Changing an antibody Fv against a DUF3368 protein

The target is a DUF3368 domain-containing protein from Gammaproteobacteria, and the sequence here may be just one domain of it. The site centres on its N-terminal Met1 and Lys2, with the stretch from Leu25 to Tyr30 and the one from Met82 to Gln90 close by. The binder is an antibody Fv, a heavy-chain variable domain paired with a light-chain one.

Target sequence: MKVFCNTTPFIALSIVNQLALLPTLFGKIYAVDAVAEECAHGGPVSVPALGTLEWVEIIKSEPCESLILLELDKGEKHTLDMAHRMSADQVIIDEKLERDLGEYLGLNITGTLGILLKAK

Starting Fv: VH: EVQLVESGGGLVQPGGSLRLSCAASGFTFSGNAMHWVRQAPGKGLEWVGAIWIVAGYTNYADSVKGRFTISADTSKNTAYLQMNSLRAEDTAVYYCARDQVEYGSDFFHYWGQGTLVTVSS VL: DIQMTQSPSSLSASVGDRVTITCRASQVVYKELAWYQQKPGKAPKLLIYAASKLQSGVPSRFSGSGSGTDFTLTISSLQPEDFATYYCQQAFSKPWTFGQGTKVEIK

In silico complex, binder last:
């Protein structure tokens, strides 16, 4: 099962102390290197370094040439690009434009709220 | 230690049905997938499908889609392969396989011994 | 679907020989590649995962290398118990696909 998670859901789940739901529901989670960098350097919220989580696979992304993804930031663009290349079974994304583009690519999209509801 | 034991194989006529079981022990049925892989006599390995039990997600190879159904009973720690509309080309040894106990992967770290399904007139 | 092509289809080697088996993917699979050993009448056994990681309990004479599309399984000093068929498998994109197998025979 190929499951990708973007920066915002990692942060949101960390804030509510529910990060462990990801491995419980999906096992291994893929994060592109740009997302790992964003989690390491982003904001005042303490997200565990993704490289220290045994259930996170950090995958290096290729330069993305997709014109449809141009409006996304680096983490979002590379997450959708790699999820598409790998035919991901689930992509965890909160931002509306990224979700819309993920659905356009034929990906199964859920957000932080969907994760919390699935755990109930 | 992880153990996987398949059962339910046998001889069946074309168009018939058969249900295979994969009894698992030594791990928790969470976050991990249970895969079915088959091997026709004298041939290579073919992935059949899988269930991601906690996620409630199943996926199948095109060759069996619509005919085979994978399910699980977590109370019995058992996965099932329901095979309908069987064809001669479905003749194979059927293995269940799974990834590493702690974290899901799409590598087959553990395999059962296999159970033979023969589809013949 | 990603096609996996192994080379050679079969080989004969003597105990102590260095054996090399190659696997080529029809598209980039990065490091999402495993190697399995299968003896007659037995289930496959994982040897190498993630292209180069040795599975626990597998002898160190087995090694994997490569990334992208071209991968190699090496047995540094062939032993009598290494008589088997070897398969590569990609885990990059469903369906998970296997190479056609390489039969290793001991002279």

Every structure and binding effect described here is computed, and none has been measured. Numbering runs sequentially along each chain and follows no antibody scheme. Each step is made on the current lead, the best design so far, and is compared with it.

We begin in CDR-H3 with heavy-chain G104L and S105M. The original glycine and serine only graze target Lys28. The predicted verdict is a greatly impaired binder, and the starting design remains the current lead. The variant has no reliable placement on the target. Two bulky side chains may crowd this loop, or it may miss the flexibility of glycine, but the changes cannot be judged separately.

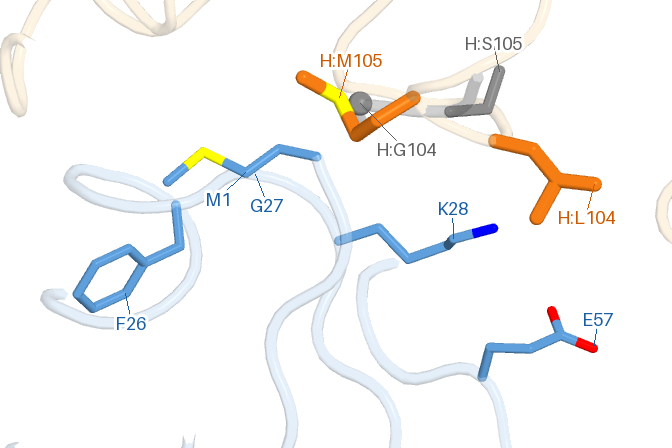
Heavy-chain G104L and S105M near target Gly27 and Lys28, with old side chains in gray, new ones in orange and target residues in blue. The close-ups each come from a single predicted structure, whose polar contacts are dashed; the discussion ignores those that don't recur across predictions.

Next door is heavy-chain D106I. Asp106 hydrogen-bonds to the backbone of target Met1 and forms a salt bridge with target Lys2. Putting isoleucine here greatly loosens the predicted grip, so the change is dropped. No convincing complex emerges. Isoleucine has neither a charge nor a hydrogen-bonding group on its side chain, which suggests that the carboxylate anchors the loop to the target's N-terminus.

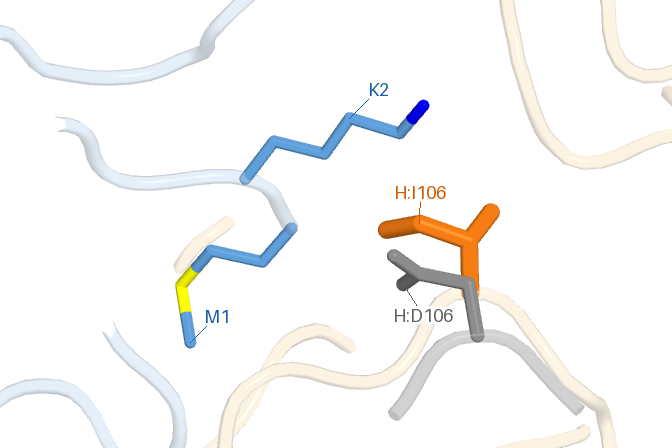
Heavy-chain D106I beside target Met1 and Lys2.

The next step pairs heavy-chain Y57F and G104S. Tyr57, in CDR-H2, rests against target Met1 and Asp89, while Gly104 skims target Lys28. The resulting binder is predicted to be about as tight as the current lead, and neither change is kept. Phe57 preserves the ring's contacts and also reaches target Gln90, and Ser104 makes a backbone-to-backbone hydrogen bond with target Lys28. The tyrosine hydroxyl seems dispensable in this setting, and position 104 evidently accepts a small side chain.

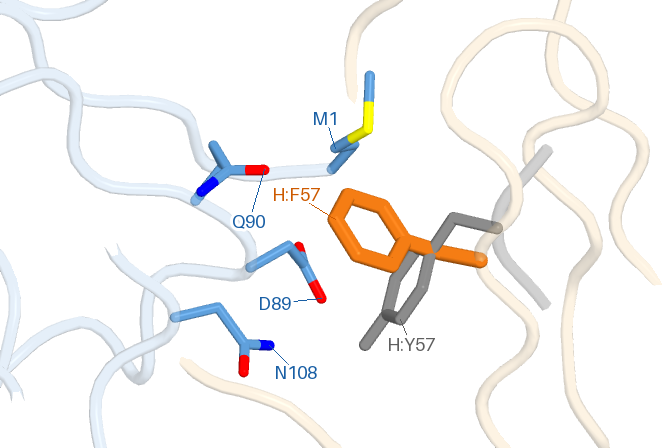
Heavy-chain Y57F among target Met1, Asp89 and Gln90.

Consider heavy-chain V54A and A55W, both in CDR-H2. Val54 lies against target Leu25, and Ala55 against target Met1. Predicted affinity rises, and this variant becomes the current lead. Trp55 now packs against target Phe26 and Lys118, and the backbone of Ala54 hydrogen-bonds to that same lysine. Heavy-chain Ser105 gains a hydrogen bond to the backbone of target Met1, although heavy-chain Tyr57 loses touch with that methionine. The indole probably covers nonpolar surface beyond the reach of alanine, and the smaller neighbour may give it room, but this step cannot divide the credit.

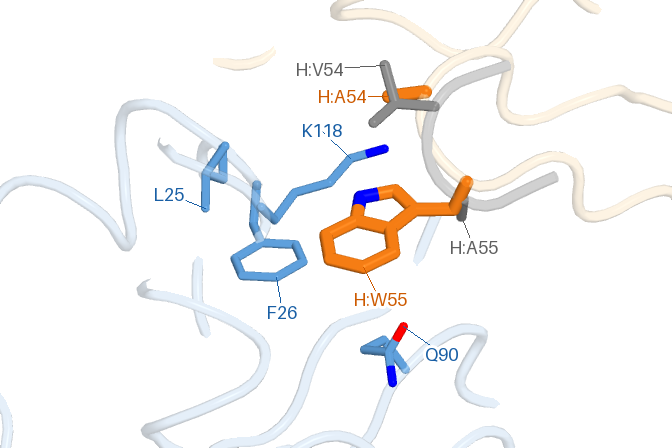
Heavy-chain V54A and A55W near target Leu25, Phe26 and Lys118, with the old binder laid onto the new pose.

Now take heavy-chain Y57K with D106L. Tyr57 leans on target Asp89, and Asp106 still holds target Met1 and Lys2. The calculation gives a much weaker binder, and the pair is set aside. Its position on the target is uncertain. Lysine might in principle pair with Asp89, but any such benefit is outweighed, plausibly by the loss of the Asp106 carboxylate.

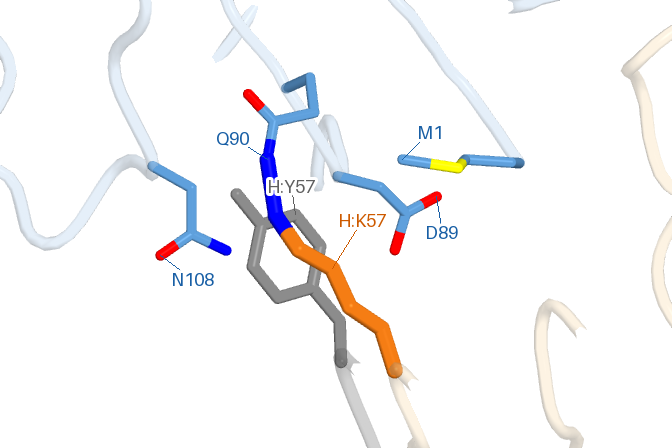
Heavy-chain Y57K near target Asp89 and Gln90.

Heavy-chain W55K and D106N replace the indole that lies on target Phe26 and Lys118 and the acid that engages target Met1 and Lys2. Together they sharply loosen the modelled grip, and the current lead stands. The model cannot seat this variant with any certainty. Asparagine has the shape of aspartate without the charge, and lysine would bring a positive charge near target Lys118. Either could be responsible.

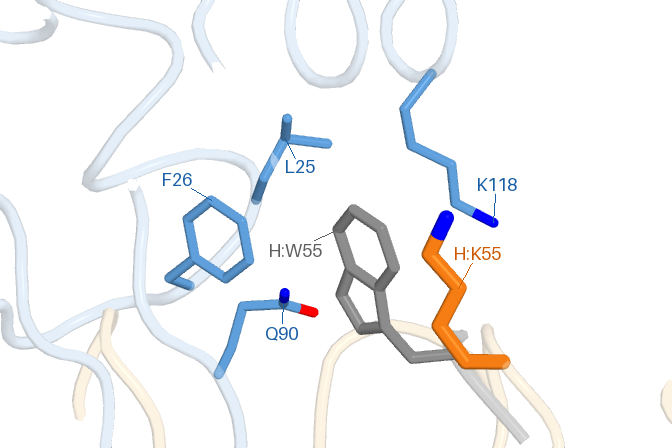
Heavy-chain W55K near target Phe26 and Lys118, with the variant laid onto the earlier design's pose.

Another combination is heavy-chain Y57Q and D106I, again removing the ring against target Asp89 and the carboxylate at target Met1 and Lys2. This is predicted to be a looser binder than the current lead and is not kept. Gln57 packs against target Asp89 and hydrogen-bonds to its backbone and to target Gln90. Ile106 touches target Met1 but makes neither of the aspartate's polar interactions, and heavy-chain Ser105 loses its own bond to Met1. The glutamine's bonds apparently do not make up for what is lost at the N-terminus.

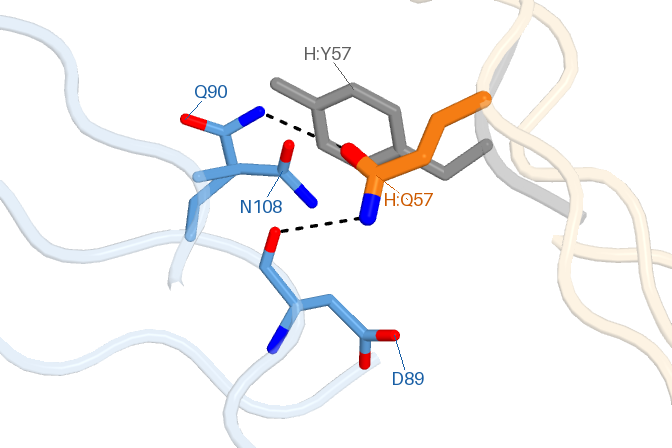
Heavy-chain Y57Q beside target Asp89 and Gln90.

Consider heavy-chain W52T with D106L. Trp52, in CDR-H2, spans target Met1, Phe26 and Asp89, and Asp106 has its usual partners, target Met1 and Lys2. Computed affinity falls, so the current lead is unchanged. Thr52 retains Met1 and Asp89 but no longer reaches Phe26. Leu106 packs against target Met1, Lys2 and Tyr30, while light-chain Glu32 loses its salt bridge to Lys2. That lysine is thus deprived of both acidic partners, for which nonpolar contact is probably a poor substitute. The smaller residue at 52 may add to the cost.

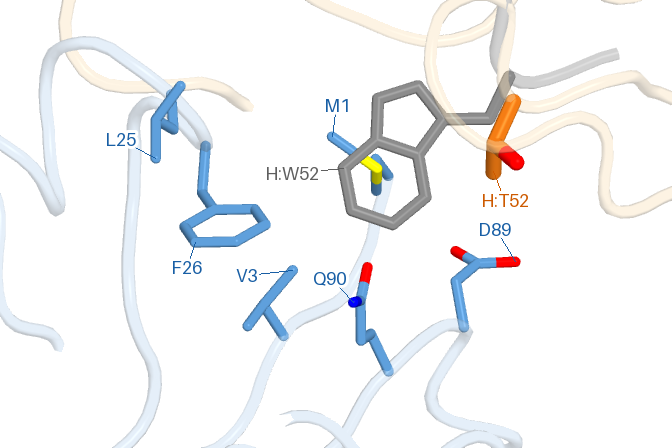
Heavy-chain W52T among target Met1, Phe26 and Asp89.

With heavy-chain Y57E and D106S, the residues replaced are once more the tyrosine on target Asp89 and the aspartate at target Met1 and Lys2. The predicted result is a severely impaired binder, which is discarded. No dependable binding geometry is found. Serine cannot supply the salt bridge, and glutamate would put a negative charge beside Asp89, so both changes are plausible liabilities.

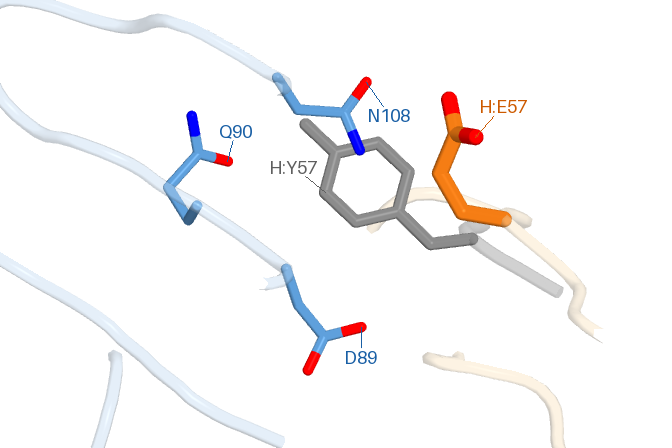
Heavy-chain Y57E near target Asp89 and Gln90, with the variant laid onto the earlier design's pose.

We turn to light-chain E32I and F92M. Glu32, in CDR-L1, forms a salt bridge with target Lys2 and both hydrogen-bonds to and packs against target Tyr30. Phe92, in CDR-L3, lies on target Met82, Arg85 and Met86. These changes greatly weaken the predicted hold and are not carried forward. The variant's placement is unresolved. I suspect the loss of an acid beside Lys2, since methionine at least stays hydrophobic, but neither change is tested alone.

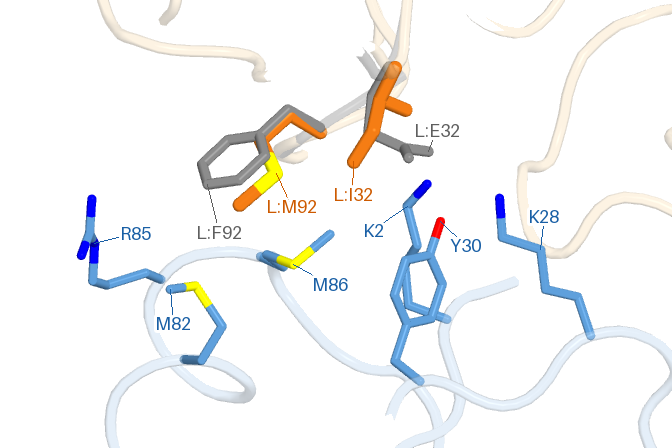
Light-chain E32I and F92M near target Lys2, Tyr30, Met82 and Met86, with the variant laid onto the earlier design's pose.

Light-chain K31N is a single change in CDR-L1, where Lys31 forms a salt bridge with target Glu57. The resulting binder is predicted to be tighter, and it takes over as the current lead. Asn31 only brushes Glu57. Heavy-chain Val101 also loses contact with target Gly27, and heavy-chain Ser105 loses its hydrogen bond to target Met1. The contacts do not explain the gain, though they show that this salt bridge is dispensable in the model.

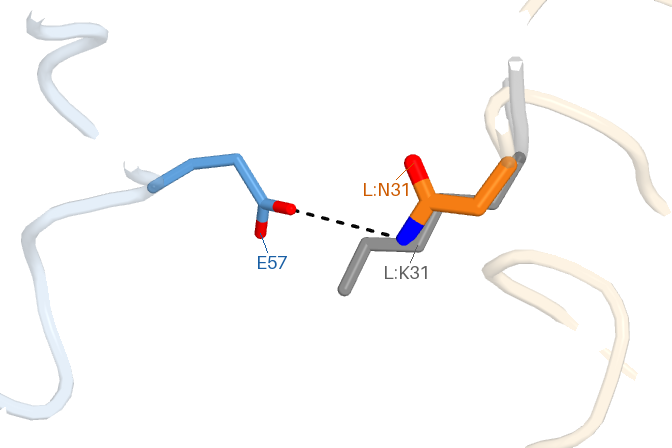
Light-chain K31N beside target Glu57.

Now consider heavy-chain W55Y, which exchanges the indole on target Phe26 and Lys118 for a smaller aromatic ring. Predicted affinity drops steeply, and tryptophan stays. Tyr55 makes only glancing contact with target Leu25 and Phe26. Nearby, heavy-chain Trp52 and Asn59 lose contacts with target Asp89, while heavy-chain Tyr57 trades its hydrogen bond to target Gln90 for one to Asp89. This change isolates position 55, and it suggests that aromatic character is not enough and the breadth of the indole matters.

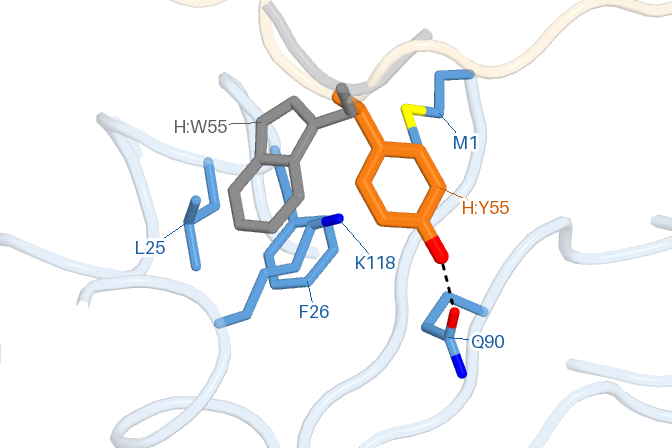
Heavy-chain W55Y near target Leu25, Phe26 and Lys118, with the old binder laid onto the new pose.

Back in CDR-H3 we have heavy-chain E102P and Y103Q. Glu102 has no consistent partner in the current lead, and Tyr103 packs against target Glu54 and Trp55. The computed verdict is an improved binder, and both changes enter the current lead. Pro102 takes over the contact with those target residues, leaving Gln103 just grazing target Lys28. Heavy-chain Val101 now meets target Gly27 and Lys28, and heavy-chain Ser105 regains its bond to the backbone of target Met1. Proline may steady the loop, and it removes an acid that sat near target Glu54 in the starting design, though the glutamine could contribute too.

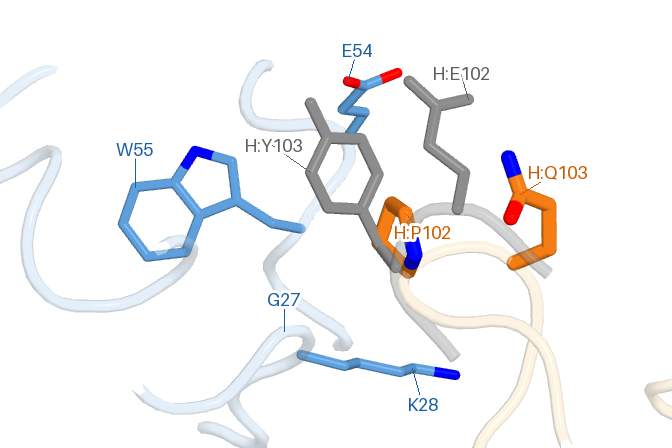
Heavy-chain E102P and Y103Q near target Lys28, Glu54 and Trp55, with the old binder laid onto the new pose.

Heavy-chain A33I comes together with light-chain S93H. Ala33, in CDR-H1, lightly touches target Met1. Ser93, in CDR-L3, hydrogen-bonds to target Ser87 and the backbone of target Arg85, and rests on target Met86. The pair greatly loosens the predicted grip and is left behind. The model offers no trustworthy arrangement of the complex. Both replacements are larger than the originals, so crowding at either position is a reasonable guess.

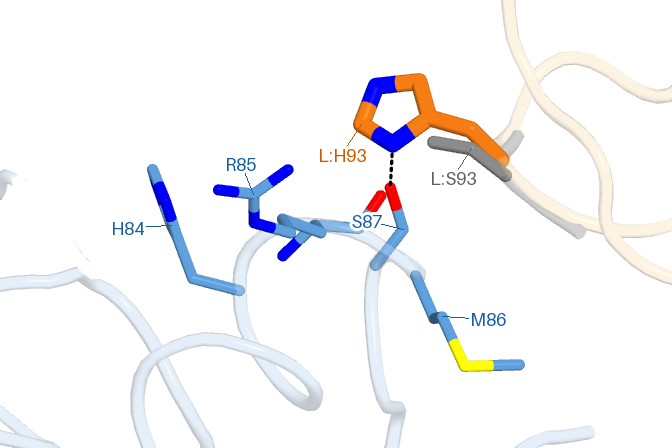
Light-chain S93H near target Arg85, Met86 and Ser87.

Light-chain F92L and S93P alter adjacent CDR-L3 residues. Phe92 covers target Met82, Arg85 and Met86, and Ser93 has its hydrogen bonds to target Arg85 and Ser87 and its contact with Met86. This variant is predicted to bind more tightly and becomes the current lead. The Fv shifts on the target, with Leu92 packing against target Lys2 and Met86 and Pro93 scarcely reaching target Ser87. On the heavy chain, Gly31 gains a backbone-to-backbone hydrogen bond with target Thr24, Ala54 meets target Leu25, and Trp55 hydrogen-bonds to target Gln90 as Tyr57 lets go of it. The benefit may come from this reseating of the whole interface, which cannot be assigned to either change alone.

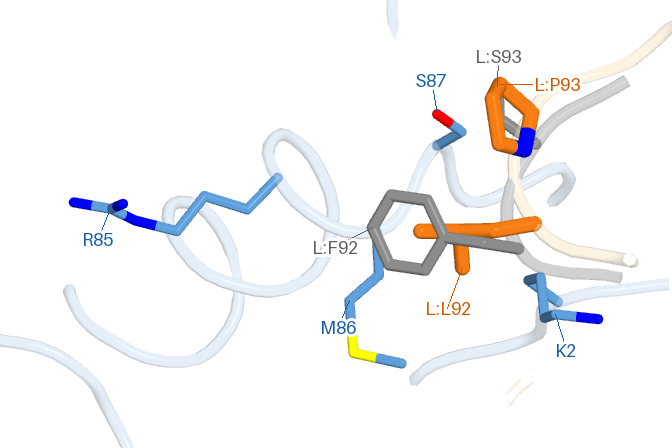
Light-chain F92L and S93P near target Lys2, Met86 and Ser87, with the old binder laid onto the new pose.

That variant is the best design of the run. It carries heavy-chain V54A, A55W, E102P and Y103Q with light-chain K31N, F92L and S93P. It is predicted to bind far better than the starting Fv, and its interface is modelled with confidence.

Final Fv: VH: EVQLVESGGGLVQPGGSLRLSCAASGFTFSGNAMHWVRQAPGKGLEWVGAIWIAWGYTNYADSVKGRFTISADTSKNTAYLQMNSLRAEDTAVYYCARDQVPQGSDFFHYWGQGTLVTVSS VL: DIQMTQSPSSLSASVGDRVTITCRASQVVYNELAWYQQKPGKAPKLLIYAASKLQSGVPSRFSGSGSGTDFTLTISSLQPEDFATYYCQQALPKPWTFGQGTKVEIK

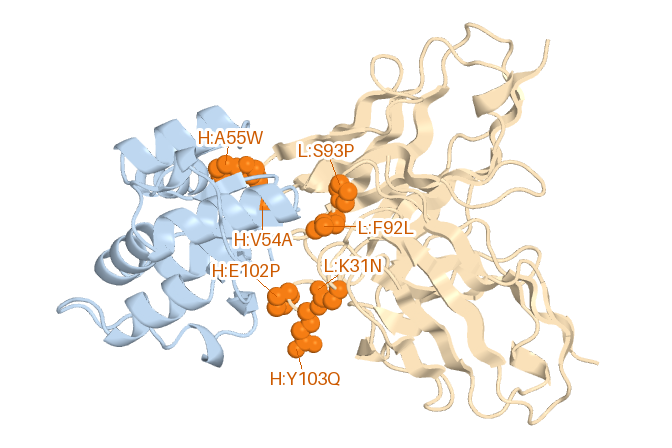
The whole final complex, with the target in pale blue, the binder in pale orange and the side chains that differ from the start as orange spheres.

The predictions favor a binder that grips the target's N-terminus with acids. Heavy-chain Asp106 bonds to the backbone of target Met1 and shares target Lys2 with light-chain Glu32, while the backbone of light-chain Ala91 also bonds to that lysine. Every variant lacking Asp106 fares worse. The other main preference is tryptophan at heavy-chain 55, which in the final model spreads over target Met1, Leu25, Phe26, Gln90, Thr110, Ile115 and Lys118.

Around these, the best design keeps the rings of heavy-chain Trp52 and Tyr57 on target Met1, and meets target Asp89 with that tyrosine and light-chain Lys94. The predictions also favor, as pairs, heavy-chain Pro102 and Gln103 near target Glu54 and Trp55, and light-chain Leu92 and Pro93 near target Met86. Neutral asparagine is preferred to lysine at light-chain 31. They argue against removing the acids around target Lys2 or shrinking heavy-chain Trp55 and, less certainly because the changes come in pairs, against added bulk at heavy-chain 33, 104 and 105 or light-chain 93.